Target: nickel transport protein from Ferrimonas (possibly one domain of it), numbered sequentially: MITLKRFTVLASLALFSASALAHFPIMECWQSNDKVQCQAGWTDGGPAQNYPVTLYDYDDNQLAEQMTDAKSMVQFDKPDSDYYLLYDPSHETTIEVDGADVMLR
Starting binder, a nanobody, also numbered sequentially: QVQLVESGGGLVQAGGTLKLSCAASGSDVILHILAWYRQAPGKQRELVASIFVGISIDYADSVKGRFTISKDNAENTLYLRMNSLKPEDTAVYYCKAVSIEGGRNVYYWGQGTQVTVSS

Structure prediction before any mutation:
């Protein structure tokens, strides 16, 4: 009697641990007027607050760097040149967003 | 590879309602960002609404309070409910999905569905 109840509880705890998604950085950006605004996050659905996002030209010159805010967002002045954005929150896994993929908001 | 197919567009009078659907099919890729864009004649394609799965839902200012984005995980379908339609909403509406593959965004686009709002 008692041993069957304990076994049932342990089986329930084992099922809880199987649901993790991969934990990689994710970011998307949009243009609004003369600004580029980005939303950062993680593939497992977590927010990405206070991480650096860096704006580069195609010669890999750093044009700007901003920290993501409490809403996991960051904003830049849109450069006149071709550009890309780099989001590297862990120094192990990065996401690049090419300016050619940035759509209007 | 993922295929996106929009449906539900059409001709409607100002003040009317439409519901757009975007059915996703193909490989077992996880889609992390789902969005609706629109393109009016002579204009650039622009964001209408987006879902950052598990993080946020966002709307263009011009559609806030009138449009609602949602998804049905069981049917693998993205929706856009469009209320109080205006002639300015006339456009081809596109579904977009984003996955992460090899540390990079991979973009999938539908072919679009026409929405025409007459006064």
């Amino acid at each position: 009697m008692i041993t069957l109840k304990r076994f049932t509880v342990l089986a329930s705890l084992a099922l809880f641990s199987a649901s993790a998604l991969a934990h990689f950085p994710i970011m998307e950006c949009w243009q609004s007027n003369d600004k580029v605004q980005c939303q950062a996050g993680w593939t497992d659905g977590g927010p990405a607050q206070n991480y650096p996002v860096t704006l580069y030209d195609y010669d890999d010159n750093q044009l700007a760097e901003q920290m993501t805010d409490a809403k996991s967002m960051v904003q830049f002045d849109k450069p006149d040149s071709d550009y890309y954005l780099l989001y590297d929150p862990s120094h192990e896994t990065t996401i690049e967003v090419d300016g050619a993929d940035v759509m209007l908001r | 590879q993922v295929q996106l197919v929009e449906s539900g567009g059409g001709l409607v009078q100002a003040g009317g309602t439409l519901k757009l659907s975007c059915a996703a099919s193909g490989s077992d890729v996880i889609l992390h960002i789902l969005a609706w864009y629109r393109q009016a004649p002579g204009k650039q394609r622009e964001l209408v609404a987006s879902i950052f799965v598990g993080i946020s839902i966002d709307y263009a200012d011009s559609v806030k309070g009138r449009f609602t984005i949602s998804k049905d995980n069981a049917e693998n379908t993205l929706y856009l409910r469009m209320n109080s339609l205006k002639p300015e909403d006339t456009a081809v509406y596109y579904c977009k999905a984003v996955s992460i593959e090899g540390g990079r965004n991979v973009y999938y686009w539908g072919q679009g569905t026409q929405v025409t709002v007459s006064s």

All the structures and outcomes described here are computer predictions; none comes from a binding assay.

## Trial 1: I55V and Y59E

Problem: Two swaps in the binder's CDR2 are made together on the starting design. I55 rests against G41 and G45 of the target. Y59 uses its backbone to hydrogen-bond target R105. What happens when I55 becomes the slightly smaller V and Y59 becomes the acidic E?

Solution: The pair comes out ahead in the prediction, so both swaps are carried forward. V55 keeps its contact with G45 but loses the one with G41, while E59 only grazes R105. A negative charge near the positive R105 may help, but the swaps arrive together and neither can be given the credit.

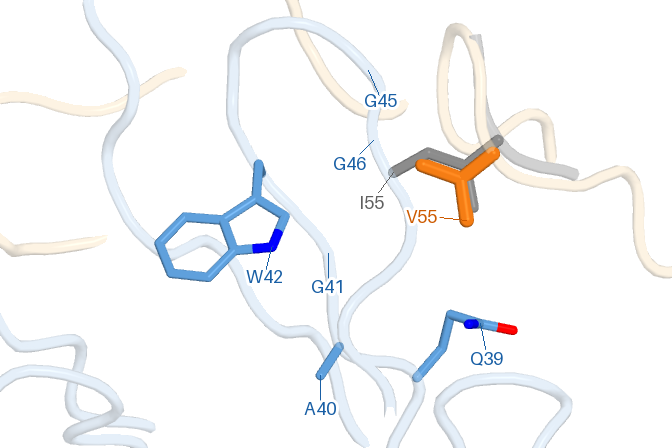
I55V in close-up, with the old side chain in gray, the new one in orange and target residues, including G41 and G45, in blue. In every panel, a dashed line is a polar contact in that particular model; the description keeps to bonds found in a majority of the models.

## Trial 2: V98E

Problem: V98 sits in CDR3 and makes only slight contact with target E28, an acidic residue on a strand. How does the model respond when this small nonpolar side chain becomes an acid, E98?

Solution: This design is far inferior by the score, and V98 stays in the running best. The model finds no reliable placement for the altered binder, so there are no new contacts to read. A likely reason is repulsion, since the swap brings a second negative charge towards E28.

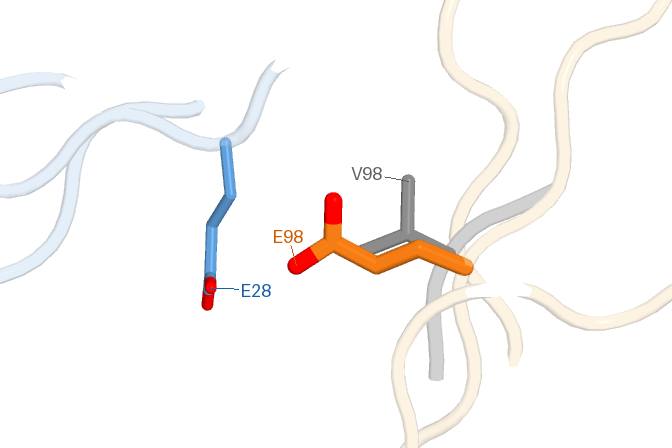
V98E in close-up, with target residue E28.

## Trial 3: F52H

Problem: F52, in CDR2, lays its aromatic ring against I26, Q39 and G41 of the target. Histidine is also a ring, but a smaller and more polar one. Can H52 do the same job?

Solution: By the model, the swap is much less likely to bind, and F52 is kept. Again the prediction gives no dependable pose, so H52's contacts can't be described. The probable cause is polarity: a histidine ring is a poorer match than phenylalanine for a nonpolar neighbour such as I26.

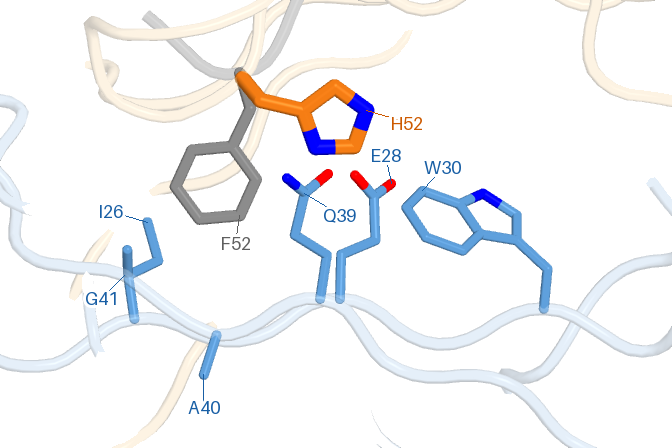
F52H in close-up, with target residues including I26, Q39 and G41.

## Trial 4: V55T

Problem: Position 55 in CDR2 comes up again. In the running best, V55 touches G45 in a target loop. Threonine is close to valine in size but carries a hydroxyl group. What does V55T do?

Solution: The modelled interaction gets stronger, and T55 joins the running best. Yet T55 itself keeps no lasting contact with the target. Its neighbour V53 now rests against I26 and G45, while Y37 loses a hydrogen bond to E28. The contacts don't clearly explain the gain, though they suggest that position 55 doesn't need a nonpolar side chain.

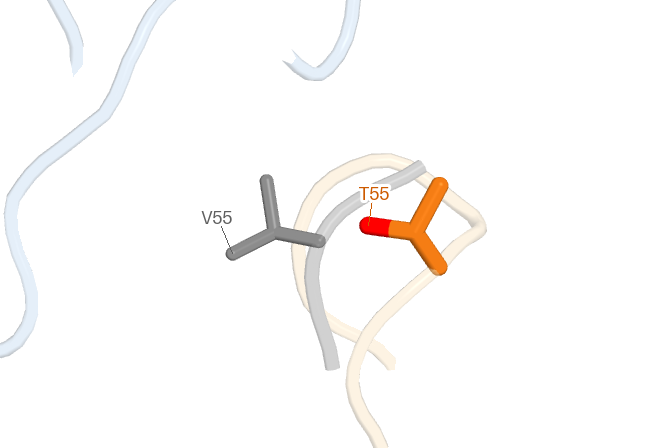
V55T in close-up, with the old binder laid onto the new pose and no target residue close enough to be drawn.

## Trial 5: K96D

Problem: K96, in CDR3, forms a salt bridge with target E28. The swap to D96 reverses the charge, placing an acid where a base was paired with an acid. What should that cost?

Solution: The prediction barely moves: the design is about level with the running best, which keeps K96. D96 now lies near E28 with the same charge, normally an unfavourable arrangement. However, N105 and Y107 of the binder both gain hydrogen bonds to E28, and Y107 also leans on it. These new contacts may make up for the lost salt bridge.

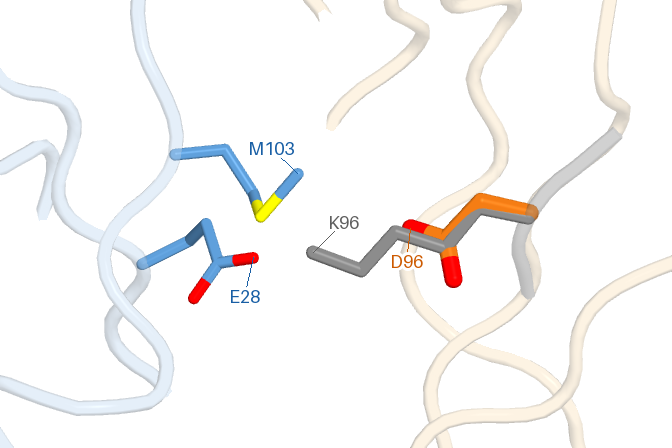
K96D in close-up, with target residues E28 and M103.

## Trial 6: V98I

Problem: Return to V98 in CDR3, which lightly brushes target E28. This time the swap, I98, stays nonpolar and adds a little bulk. Does the larger side chain change the outcome?

Solution: V98I is predicted to be harmless, with no real change in either direction, and the running best keeps V98. I98 makes fuller contact with E28 than valine did. That extra contact seems to be worth little, perhaps because a nonpolar side chain gains little from touching a charged one.

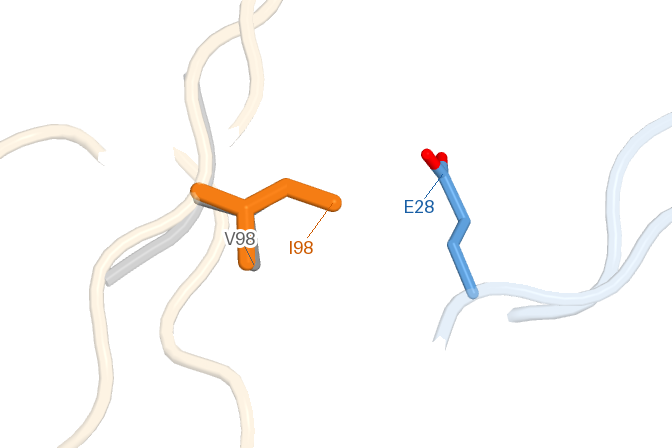
V98I in close-up, with target residue E28.

## Trial 7: F52Y

Problem: F52 of CDR2 now touches I26, Q39, A40 and G41, all on target strands. Tyrosine keeps the aromatic ring and adds one hydroxyl group. Is Y52 close enough to phenylalanine?

Solution: It falls far behind in the prediction, so F52 remains. The whole binder shifts in the model. Y52 ends up against W30 and Q39, and binder residues A24, L31 and L34 come to rest on target F16. The added polar group probably sits badly in the mostly nonpolar surroundings that suit phenylalanine.

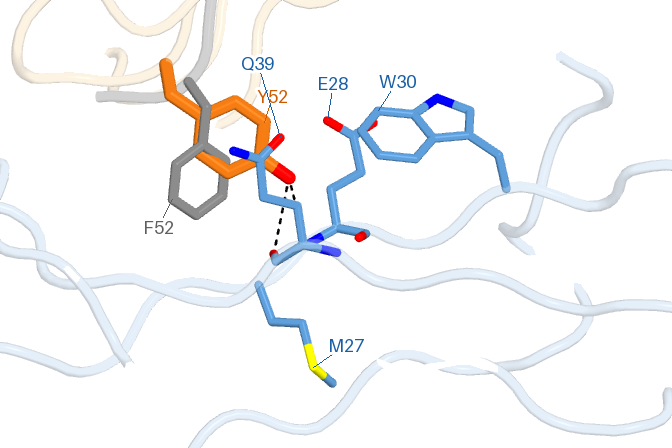
F52Y in close-up, with the old binder laid onto the new pose and target residues M27, E28, W30 and Q39.

## Trial 8: D58L and Y107W

Problem: Two swaps come together. D58, in CDR2, forms a salt bridge with target R105. Y107, in CDR3, sits against target D101, a helix residue. What follows when D58 becomes nonpolar L and Y107 becomes the larger aromatic W?

Solution: The double swap is inferior by the score, and both original residues stay. L58 touches W30 and R105 but can't pair with R105's charge. W107 leaves D101 and only skims E96. Elsewhere, Y37 gains contact with W30, while V53 loses I26, I100 loses I95 and G103 loses a backbone hydrogen bond with E96. The missing salt bridge is a plausible cause, but this trial can't separate the two swaps.

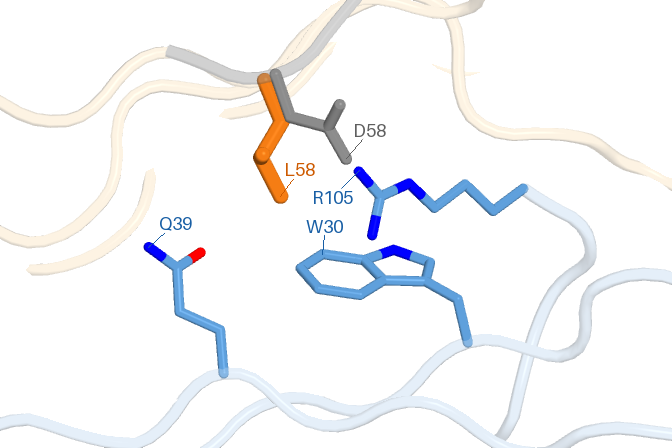
D58L in close-up, with target residues W30, Q39 and R105.

## Trial 9: R104L

Problem: R104, in CDR3, forms a salt bridge with target E96. Leucine has no charge to offer. How much does the prediction depend on this pairing?

Solution: Very little, it seems: R104L is about as likely to bind as the running best, by the model, and R104 is retained. L104 has only faint contact with I95 and E96. The salt bridge probably adds little here, perhaps because water can also satisfy both charges.

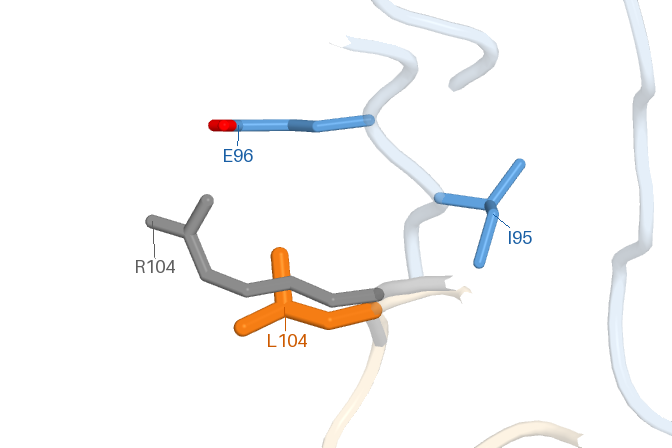
R104L in close-up, with target residues I95 and E96.

## Trial 10: I33L and D58Y

Problem: I33, in CDR1, rests against I26 and E28 of the target, while D58 in CDR2 pairs with R105. The swaps are I33L, which changes only the shape of a nonpolar side chain, and D58Y, which trades an acid for a neutral aromatic. What do they do together?

Solution: The modelled interaction gets much weaker, and neither swap is kept. L33 still touches E28 but no longer I26. Y58 lies against R105 without the salt bridge. Y37 loses its hydrogen bond to W30, L47 loses its contact with W30, and G103 loses its backbone hydrogen bond with E96. Losing the charge pair may contribute, but the blame can't be divided.

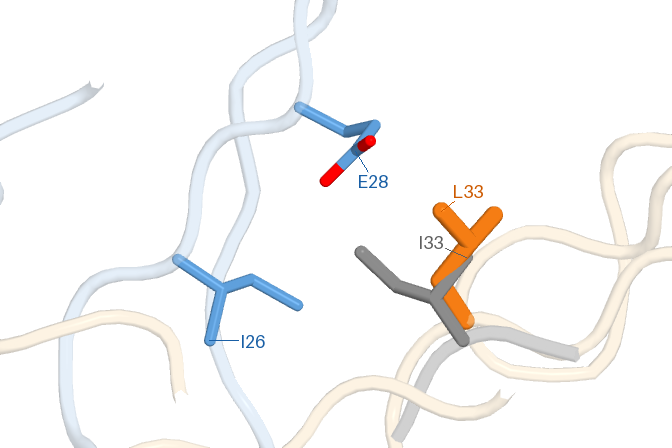
I33L in close-up, with target residues I26 and E28.

## Trial 11: I33K

Problem: I33 of CDR1 still touches I26 and E28 on the target. Lysine could offer E28 an opposite charge. Is that a good trade for a nonpolar side chain?

Solution: The swap is predicted to be very harmful, and I33 stays. K33 does form a salt bridge with E28, and I30 gains contact with T43. But the contact with I26 is gone, H32 leaves T43, and Y37 loses both its hydrogen bond to W30 and its contact with M103. The new charge pair probably can't repay the lost nonpolar contact.

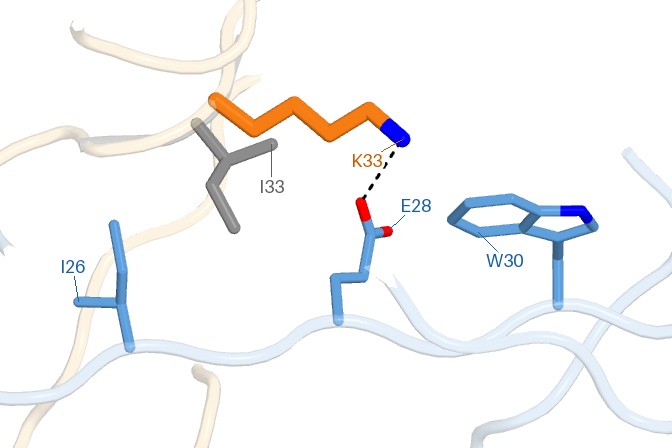
I33K in close-up, with target residues I26, E28 and W30.

## Trial 12: N105Q

Problem: N105, in CDR3, uses its side chain to hydrogen-bond the backbone of target M27. Glutamine carries the same amide group on a longer side chain. Does the extra length matter?

Solution: N105Q comes out ahead in the prediction, and Q105 enters the running best. It keeps the hydrogen bond to M27's backbone and also rests against I95. Y37 gains contact with W30, and F52 with E28. In exchange, V53 loses I26, I100 loses I95 and G103 loses its backbone hydrogen bond with E96. The longer side chain's added contact with I95 may be what helps.

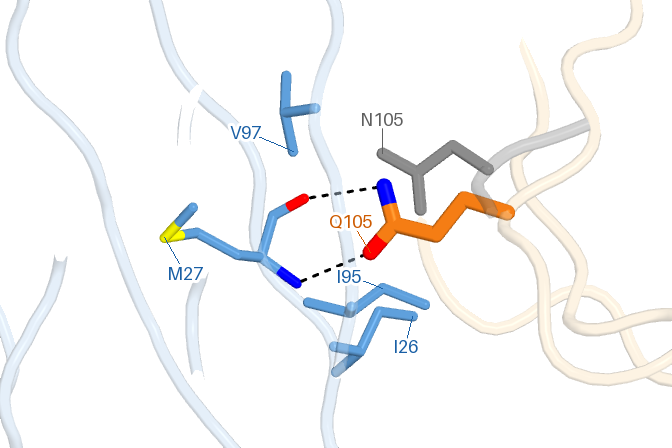
N105Q in close-up, with target residues I26, M27, I95 and V97.

## Trial 13: R104K

Problem: In the running best, R104 of CDR3 has only a light touch on target I95. Lysine keeps the positive charge. Does this conservative swap alter anything?

Solution: Hardly: R104K is predicted to be harmless, and R104 stays. K104 meets I95 just as lightly, while R45 in the framework loses its contact with M103. With the charge unchanged and so little contact at stake, a flat result is unsurprising.

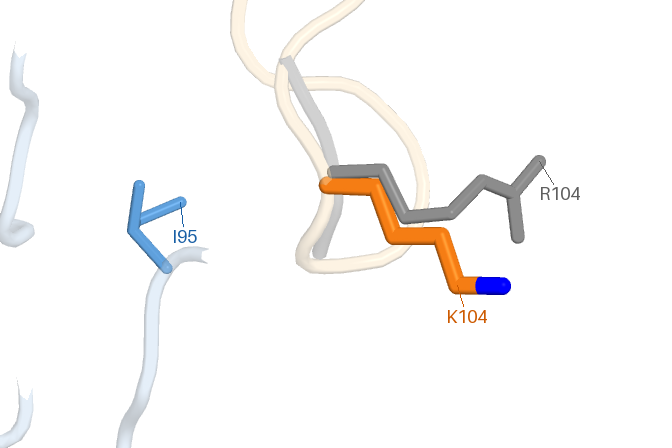
R104K in close-up, with target residue I95.

## Trial 14: I100P

Problem: I100, in CDR3, nestles against F24 and I26, two nonpolar target residues. Proline is also nonpolar, but smaller. Can it fill the same role?

Solution: By the model, I100P is less likely to bind, and the running best keeps I100. P100 touches F24 and T43 but no longer I26. R45 also loses M103, and F52 loses E28. The smaller side chain probably gives up useful nonpolar contact.

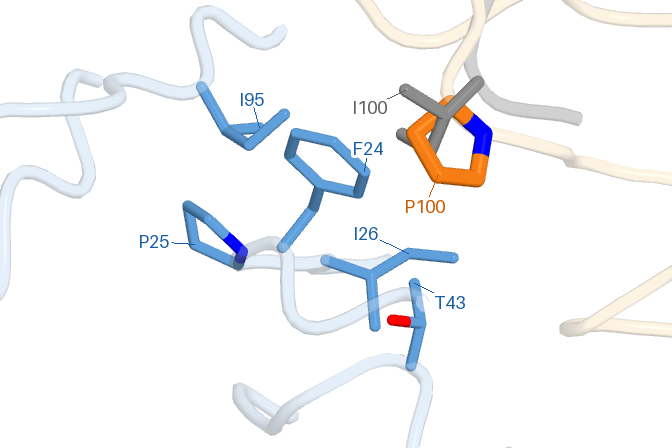
I100P in close-up, with target residues including F24, I26 and T43.

## Trial 15: Y107I

Problem: Y107 of CDR3 sits against target D101. Isoleucine removes both the aromatic ring and the hydroxyl group. Does the target miss them?

Solution: Apparently not: the design scores level with the running best, which retains Y107. I107 still touches D101. Y37 gains a hydrogen bond to E28, and R45 gains a backbone-to-backbone one with L104, while F52 loses E28. Since isoleucine holds the same contact, neither the ring nor the hydroxyl seems essential here.

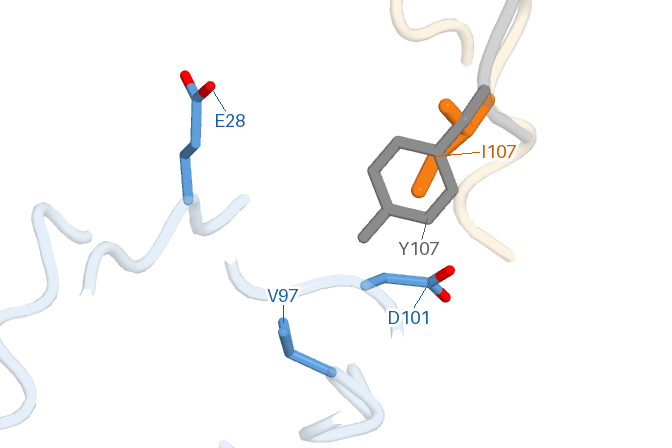
Y107I in close-up, with target residues E28, V97 and D101.

## Trial 16: Q105L

Problem: Q105 in CDR3 does two things: its side chain hydrogen-bonds the backbone of target M27, and it rests against I95. Leucine can offer only nonpolar contact. Is that enough?

Solution: The prediction stays about even, and Q105 is kept. L105 touches both I26 and I95 but gives up the hydrogen bond. Y37 also loses W30, and F52 loses E28. The extra nonpolar contact probably balances the missing hydrogen bond.

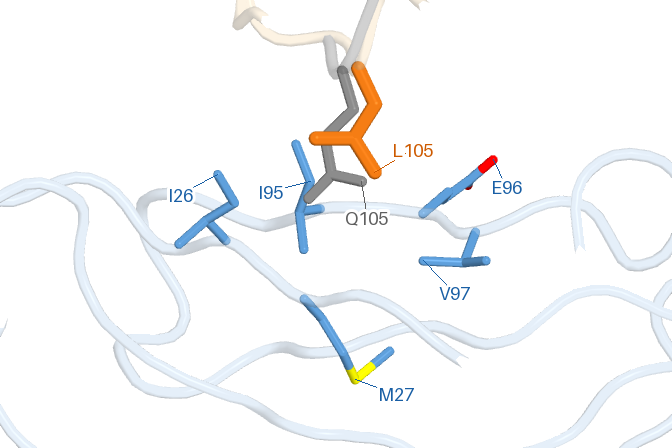
Q105L in close-up, with target residues including I26, M27 and I95.

## Trial 17: Q105K

Problem: Q105 again begins with its hydrogen bond to M27's backbone and its contact with I95. Lysine is long enough to reach similar neighbours and brings a positive charge. What does that charge do?

Solution: K105 falls behind in the prediction, so Q105 remains. On paper it looks well placed: it keeps the hydrogen bond and the I95 contact, and adds a salt bridge with E28. Y107 also gains a hydrogen bond to E28, while F52 loses its contact there. These contacts don't explain the decline. One possibility is the cost of stripping water from a charged side chain.

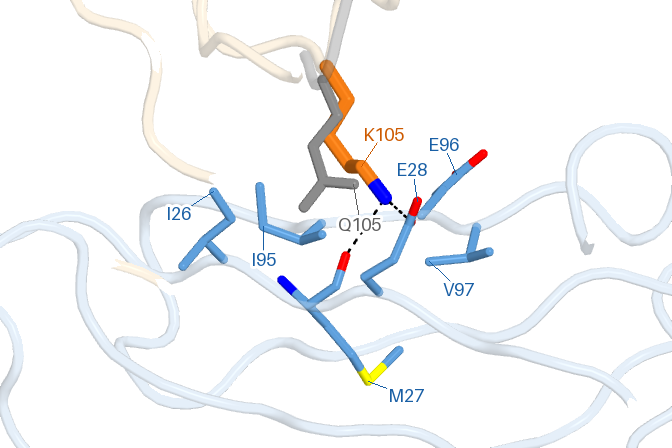
Q105K in close-up, with target residues including M27, E28 and I95.

## Trial 18: S50R and I100D

Problem: S50, in CDR2, only just meets target W30. I100, in CDR3, rests against F24 and I26. One swap puts in a long, positively charged arginine, and the other an acid in place of a nonpolar side chain. How does the pair fare?

Solution: It is far inferior by the score, and both swaps are dropped. R50 gains a salt bridge with E28, contact with W30 and a hydrogen bond to Q39, but lies near the like-charged R105. D100 touches F24 and T43, not I26. Y37 loses its hydrogen bond and contact with W30, and L47 leaves W30 too. An acid suits nonpolar F24 poorly, though S50R may share the blame.

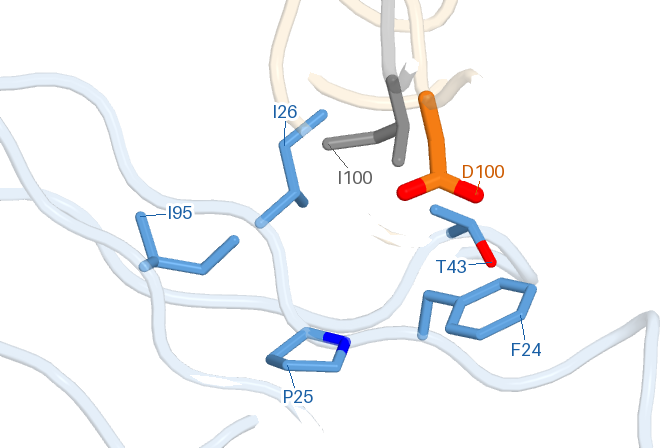
I100D in close-up, with target residues including F24, I26 and T43.

## Trial 19: G103L

Problem: G103 of CDR3 lies beside F24, T94 and I95 of the target, with minimal contact. Leucine adds a sizeable nonpolar side chain. Does filling this space help?

Solution: There is no meaningful change in the prediction, and G103 stays. L103 does settle against F24, but F52 loses its contact with E28. The gain and the loss may roughly cancel.

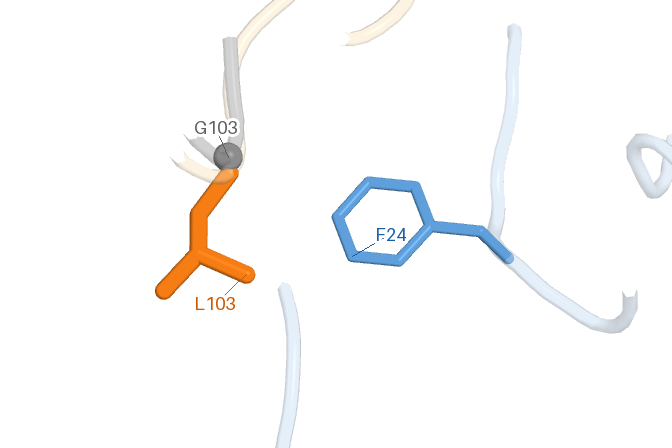
G103L in close-up, with target residue F24.

## The best design

The last running best is the best overall. It carries I55T, Y59E and N105Q relative to the start, and by the model it is far more likely to bind than the starting design.

Final binder: QVQLVESGGGLVQAGGTLKLSCAASGSDVILHILAWYRQAPGKQRELVASIFVGTSIDEADSVKGRFTISKDNAENTLYLRMNSLKPEDTAVYYCKAVSIEGGRQVYYWGQGTQVTVSS

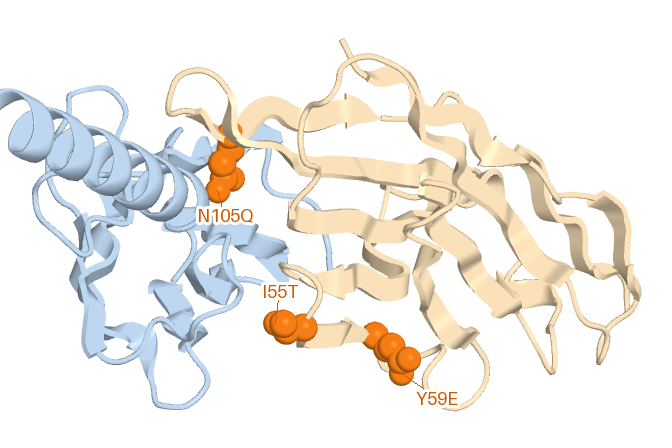
The whole final complex, with the target in pale blue, the binder in pale orange and the side chains that differ from the start as orange spheres.

## What this target wants from a binder

The predictions favor a nonpolar centre. Position 52 wants phenylalanine: both histidine and tyrosine do far worse. Position 33 favors isoleucine beside I26 and E28, and lysine there is very harmful even with a salt bridge. Leucine at 33 was tried only alongside D58Y, so its own effect is unknown. Position 100 also favors isoleucine, against F24 and I26. Proline is worse, and aspartate failed only in company with S50R.

Position 105 rewards reach without charge. Glutamine beats asparagine, leucine roughly matches glutamine, and lysine falls behind. At 98, valine or isoleucine will do, but glutamate should be avoided.

Charge needs more care. An acid at 58 can pair with R105, and both designs that lost it did worse, though each carried a second swap. The salt bridge from K96 to E28 looks dispensable, as does the one from R104. A new salt bridge doesn't guarantee a gain.

Position 55 accepts threonine, so it needs no nonpolar side chain. The value of glutamate at 59 was never isolated. Positions 103, 104 and 107 tolerate the single swaps tried, so they are poor places to look for large gains. The framework residues Y37 and L47 touch W30 throughout much of the series, but neither was changed, so their importance is only suggested.